Tuning a minibinder against a Branchiostoma fatty acid-binding protein

The starting design was a 64-residue minibinder with three helices, modelled against fatty acid-binding protein homolog 4-like from Branchiostoma. All structures and outcomes here are computed predictions, untested by experiment.

Target sequence: MEKDANISQLTGRWRQDHSQNENYDEFLRENGLSWWIRKLVKLFKISPIEEYIVNGNQITYRQYTNQQRPSVDMTLTLGQPQNISMRGLGNFETVVSLDEYGRLVTRTKKASGEMVTTGRIDSQGQLELSILLPTGKTCRRVLKRVQ

Starting design: LKEKLLKVLRYVINNILPDDDDPDDDDVEDLEDALERVENGDDDEFSDLVLDIIVIVADKLDDQ

Backbone model:
């Protein structure tokens, strides 16, 4: 009956499985990547390590593209709107929260509109991200836990 | 870093762009502008994410 909070299971390192992606190019475009960068990401199957660290009501997200230093590094407090400014990525407001099923919901507001990411751990232990893009399309990304 | 950027941009122009119907005129202009700026030593506008991607791609091209 009672569902355990699953957000602590998000803690760890994850790598995208490109073979299960849906609308990935649209996701990259909405994140501001130019055509030639998006082509390279897809062609060379660039798969950053995405790290989540859940500590109480704080979630740290890090992305390691070349594994030397994070290319993205942010710490978010559940329920708190936070304005993020990143070189080359611009300004955006983000809010991370939990829905009624214990899934992580991240809302990011940009000039182009709102992006809503819902993250859950599936029955095989993979991280599934469902991303509603400002265009109305939904991107699906599946990530496998790595060590 | 400049050498890796040039390698990747030239790779895109010479090996990807000719066979790809997806890019519109603005996409092609963006690519050509990026090459020109890098040739002139201007790489300050690339994000850390993009630079990391470029390094990975350049290294993979060397392994071919």
């Amino acid at each position: 009956m009672e569902k355990d909070a699953n957000i602590s299971q998000l803690t760890g390192r994850w790598r995208q499985d490109h073979s299960q992606n849906e609308n990935y190019d649209e996701f990259l475009r909405e994140n501001g990547l130019s055509w030639w960068i998006r082509k390279l990401v897809k062609l060379f199957k660039i798969s950053p390590i995405e790290e989540y660290i859940v500590n109480g009501n704080q979630i740290t997200y890090r992305q390691y593209t070349n594994q030397q230093r994070p290319s993205v590094d942010m710490t978010l407090t559940l329920g708190q709107p936070q304005n993020i400014s990143m070189r080359g990525l611009g300004n955006f407001e983000t809010v991370v929260s939990l829905d009624e099923y214990g899934r992580l919901v991240t809302r990011t507001k940009k000039a182009s509109g709102e992006m809503v990411t819902t993250g859950r751990i599936d029955s095989q232990g993979q991280l599934e991200l469902s991303i509603l893009l400002p265009t109305g399309k939904t991107c699906r990304r599946v990530l496998k836990r790595v060590q | 870093l400049k050498e890796k950027l040039l390698k990747v941009l030239r790779y895109v122009i010479n090996n990807i762009l000719p066979d790809d119907d997806d890019p519109d005129d603005d996409d092609v202009e963006d690519l050509e502008d990026a090459l020109e700026r890098v040739e002139n030593g201007d790489d300050d506008e690339f994000s850390d994410l993009v630079l990391d991607i470029i390094v990975i791609v350049a290294d993979k091209l060397d392994d071919q």

The binder sat against a greasy target helix carrying Trp35, Trp36, Leu40 and Phe44. Its third helix also reached a more polar patch around the target's Thr65, Asn66 and Arg69. Each candidate was made from the best design so far, the baseline.

Grafting alanine in place of Pro23 onto the starting design left its predicted grip about the same. Either residue rested on the target's Trp35, suggesting that this loop did not need proline's rigid ring. The mutation was not kept.

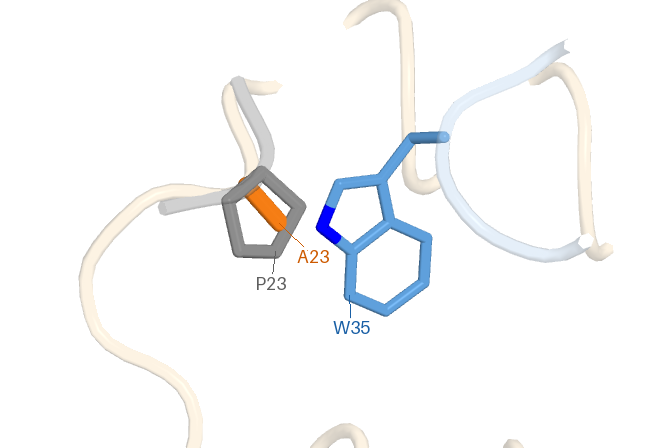
Alanine in place of Pro23 beside target Trp35, with the old side chain gray, the new one orange and the target blue. Here and below, any dashes link polar atoms that lie close in one sampled model; the description keeps to bonds found in a majority of the models.

Once glutamate in place of Ile16 and tryptophan in place of Asp48 were introduced, the design became a weaker binder in the model. Trp48 reached more of the polar patch, but position 16 let go of the target's Trp35, Lys39 and Leu43, and the binder's Asp20 lost its salt bridge to Lys39. Those losses may have outweighed the gain.

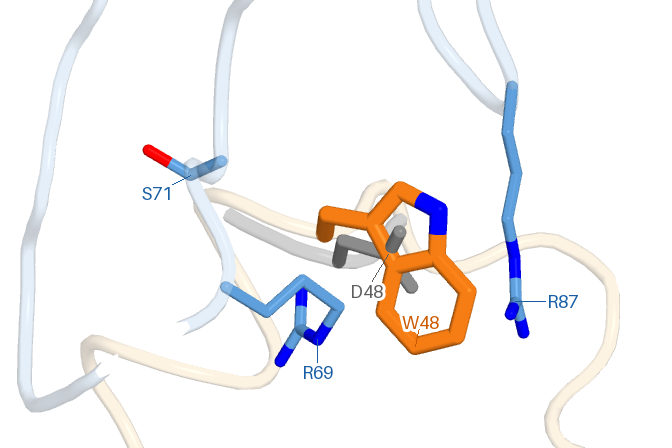
Tryptophan in place of Asp48, with target Arg69, Ser71 and Arg87.

Introducing tyrosine in place of Asp27 and glutamine in place of Asp52 sharply lowered predicted affinity. Asp27 had touched the target's Trp35, and Asp52 had paired with its Arg69. Neutral glutamine cannot form that salt bridge, but the candidate could not be placed reliably on the target, so the cause stayed uncertain.

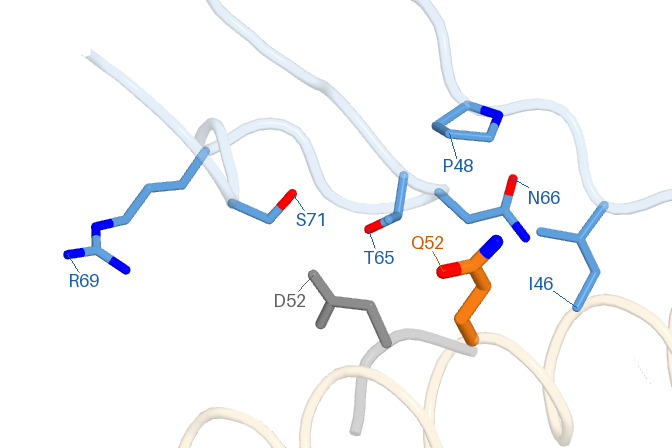
Glutamine in place of Asp52, with target residues including Thr65, Asn66 and Arg69.

For arginine in place of Lys60 and phenylalanine in place of Leu61, the binding outlook was likely negative. Both positions in the third helix stayed against the target's Phe44, and Arg60 added a hydrogen bond to its backbone. Contacts with the target's Val41 and Leu43 disappeared, however, perhaps because the bulkier pair shifted the fit.

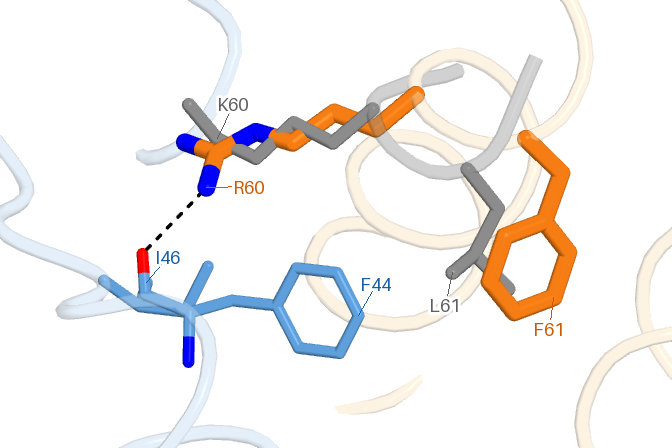
Arginine and phenylalanine in place of Lys60 and Leu61, with target Phe44 and Ile46.

With alanine in place of Pro23 and glutamate in place of Leu49, predicted affinity rose above the baseline. Leu49 had leaned on the target's Ser71, whereas Glu49 hydrogen-bonded to its Gln63. Since Ala23 alone had changed little, the gain probably came from glutamate suiting these polar surroundings. Both mutations entered the baseline.

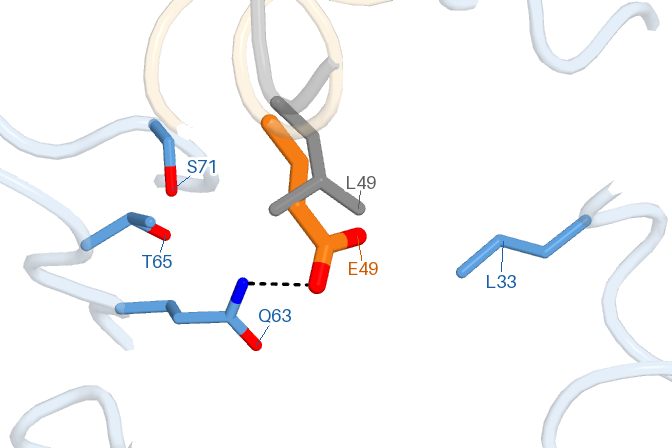
Glutamate in place of Leu49, with target Leu33, Gln63, Thr65 and Ser71.

Grafting on glutamate in place of Ile16 and arginine in place of Glu49 loosened the modelled grip. Glu16 formed a salt bridge with the target's Lys39, but the binder's Asp22 lost its own. Arg49 still bonded to the target's Gln63, though a positive charge may be unwelcome near Arg69. Either mutation could have been responsible.

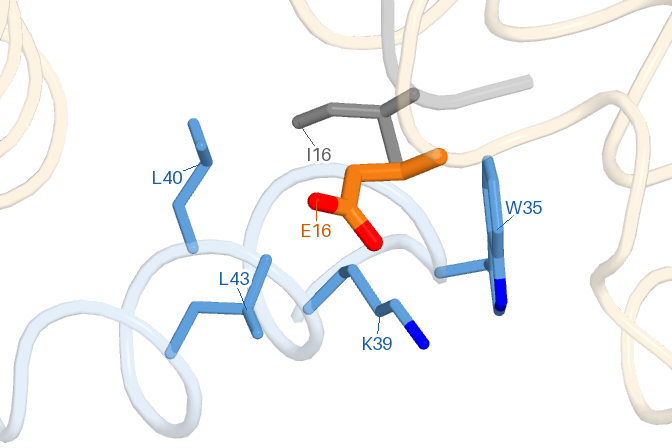
Glutamate in place of Ile16, with target Trp35, Lys39, Leu40 and Leu43.

Once serine in place of Asp30 and leucine in place of Ala34 were introduced, predicted binding was neither clearly tighter nor weaker. In the second helix, position 30 stayed off the target, while leucine met the target's Trp36 as alanine had. The extra bulk found no new partner, and the baseline stood.

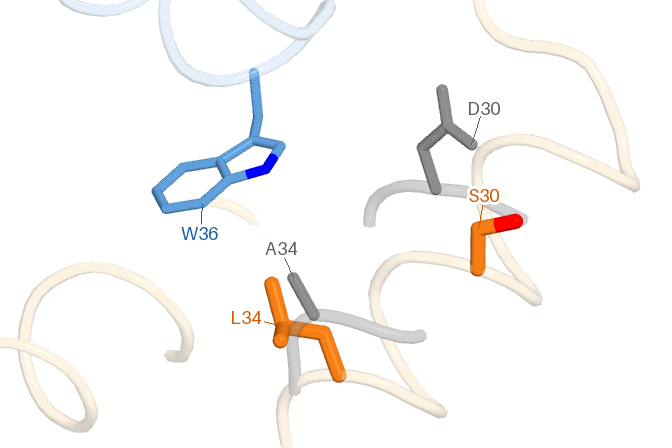
Leucine and serine in place of Ala34 and Asp30, with target Trp36.

Introducing proline in place of Ala34 and glutamate in place of Asp52 lowered computed affinity. Pro34 still touched the target's Trp36, but proline tends to disrupt helices. Glu52 kept its charge yet lost the salt bridge to the target's Arg69, suggesting that side-chain length mattered there.

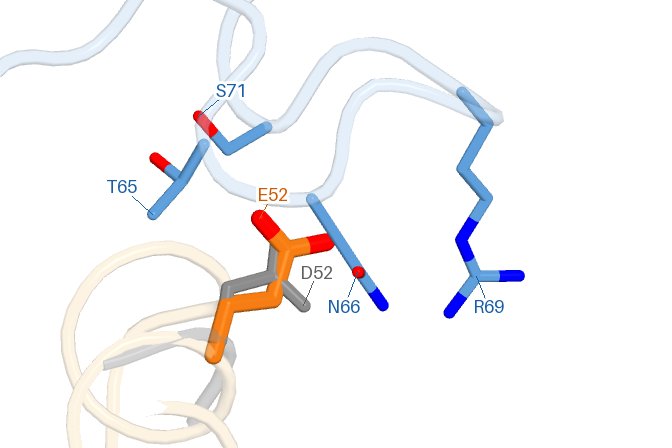
Glutamate in place of Asp52, with target Thr65, Asn66, Arg69 and Ser71.

For arginine in place of Lys60 alone, the binding outlook was likely neutral. It again added a hydrogen bond to the backbone of the target's Phe44, without evident benefit, and was not kept. This pointed to Phe61 as the earlier liability, although the baseline had since changed.

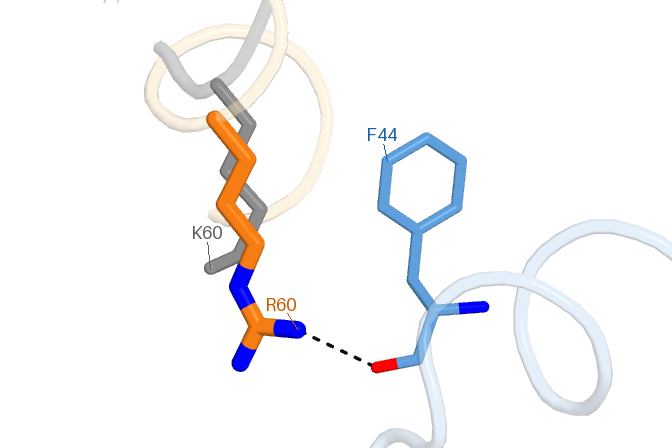
Arginine in place of Lys60 beside target Phe44.

With glutamate in place of Leu9 and methionine in place of Ile56, expected affinity stayed roughly level with the baseline. Glu9 remained against the target's Trp36. Met56 held the target's Ile46 but left Thr65 and Asn66, a loss possibly offset by the binder's Ile54 reaching target Ile37. Neither mutation was retained.

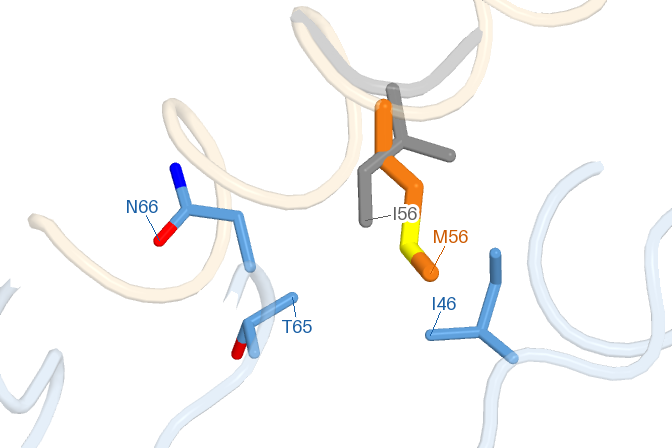
Methionine in place of Ile56, with target Ile46, Thr65 and Asn66.

Grafting on glutamine in place of Val50 and glutamate in place of Lys60 left the predicted grip essentially unchanged. The new residues still met the target's Ile37 and Phe44, respectively, perhaps because long polar side chains can pack through their carbon stems. The baseline stayed as it was.

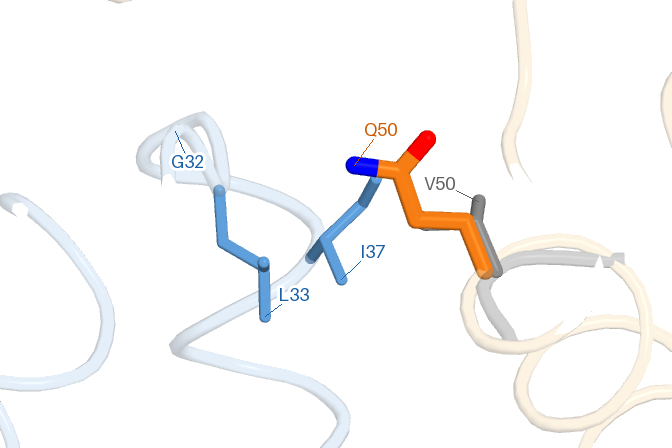
Glutamine in place of Val50, with target Gly32, Leu33 and Ile37.

Once threonine in place of Glu45 and alanine in place of Ile53 were introduced, the design was predicted to bind about as tightly as before. Loop position 45 only grazed the target's Gly88 either way, and even small Ala53 reached the target's Ile46. Neither was carried forward.

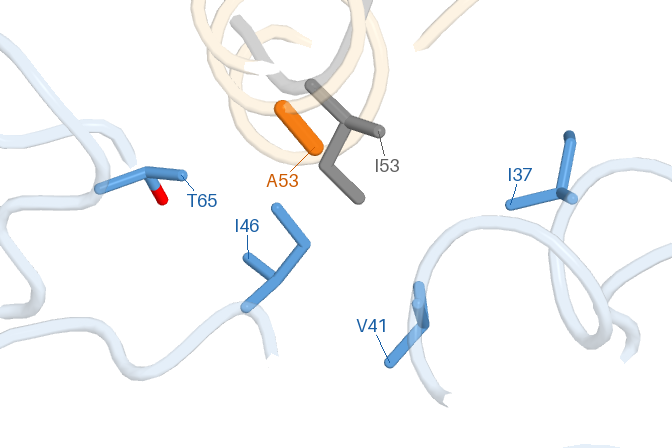
Alanine in place of Ile53, with target Ile37, Val41, Ile46 and Thr65.

Introducing isoleucine in place of Leu9 and leucine in place of Asp43 raised predicted affinity. Ile9 kept the first helix's contact with the target's Trp36, while the new loop leucine brushed the target's Arg87, where aspartate had made no lasting contact. These small differences did not explain the gain. The pair joined the baseline.

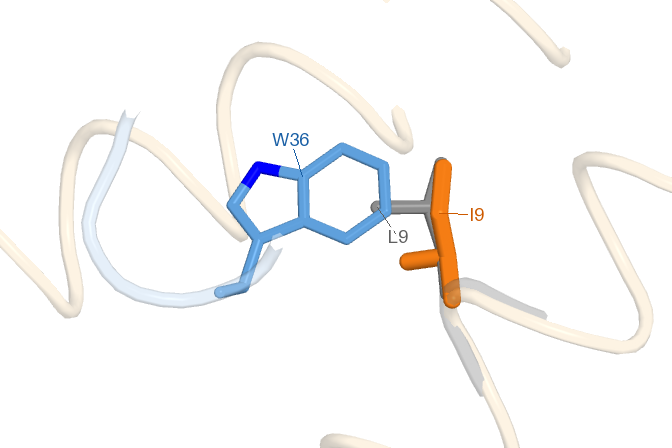
Isoleucine in place of Leu9 beside target Trp36.

For glycine in place of Phe46 and glutamine in place of Leu61, the predicted binding outlook was strongly negative. Gly46 preserved a backbone hydrogen bond to the target's Arg87 but had no ring to lay against its Trp36. Position 61 only skimmed the target's Phe44 before and after, so lost aromatic packing or a floppier loop seemed the likelier cause.

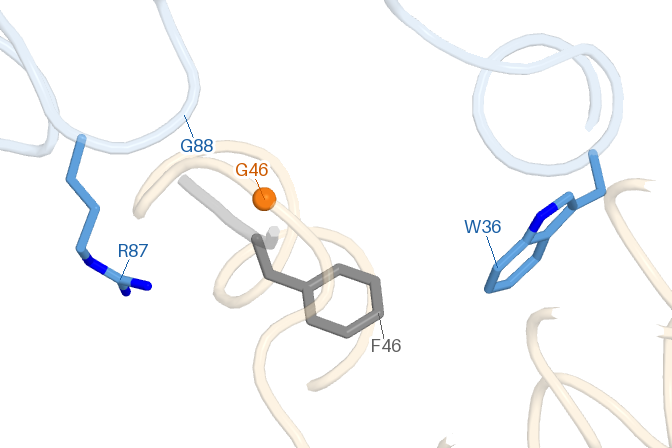
Glycine in place of Phe46, with target Trp36, Arg87 and Gly88.

With aspartate in place of Asn14 and alanine in place of Glu29, computed affinity stayed about level with the baseline. Neither helical position engaged the target before or after, and both mutations were dropped.

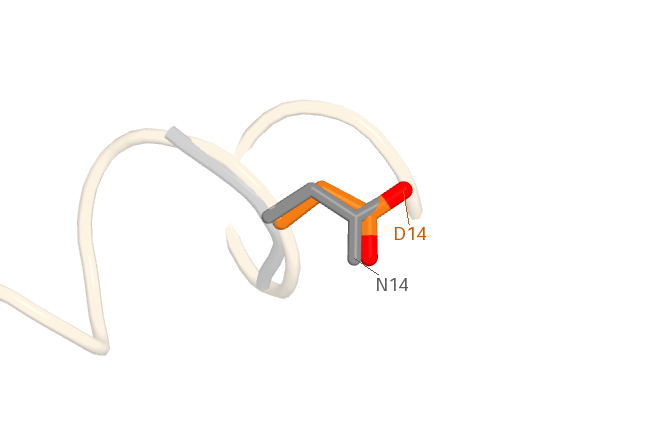
Aspartate in place of Asn14, with no target residue near enough to show.

Grafting tyrosine in place of Ile56 onto the baseline improved its predicted grip. Tyr56 kept the target's Ile46 and Asn66 as partners and gave up Thr65, while the binder's Asp52 and Ile16 picked up target Gln67 and Lys39, respectively. A ring with a polar tip plausibly suited this border between greasy and polar surfaces. The mutation was kept.

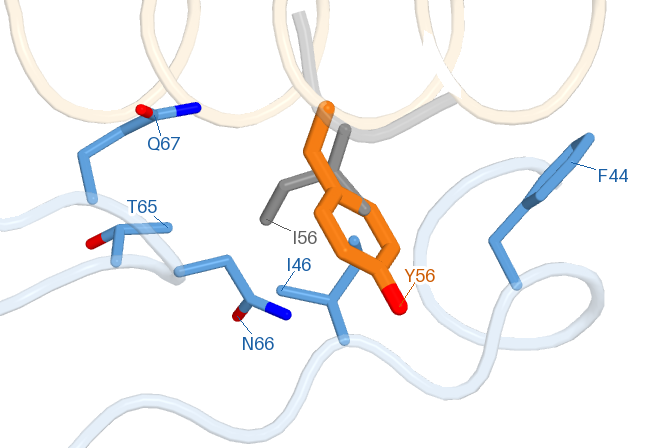
Tyrosine in place of Ile56, with target Phe44, Ile46, Thr65, Asn66 and Gln67.

That candidate was the best overall, carrying Ile9, Ala23, Leu43, Glu49 and Tyr56. It was predicted to bind far better than the starting design, with a confidently modelled interface.

Final design: LKEKLLKVIRYVINNILPDDDDADDDDVEDLEDALERVENGDLDEFSDEVLDIIVYVADKLDDQ

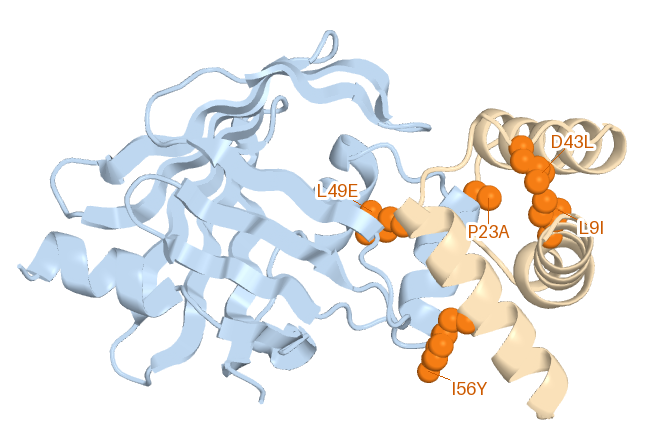
The final complex, with the target pale blue, the binder pale orange and the mutated side chains as orange spheres.

The predictions favor a binder that covers the target's greasy helix with nonpolar side chains: Ile9, Val12 and aromatic Phe46 on target Trp36, Ile16 on target Lys39 and Leu43, and Val57 on target Leu40 and Phe44. Around that core they favor acids, with the binder's Asp20 and Asp22 facing Lys39, Asp48 and Asp52 facing Arg69, and Glu49 reaching Gln63. Tyrosine suits binder position 56, where the greasy and polar surfaces meet.

They argue against stripping the ring from binder position 46, replacing Asp52, charging position 16, putting proline in the second helix or placing phenylalanine at 61, although each of those warnings rests on paired mutations.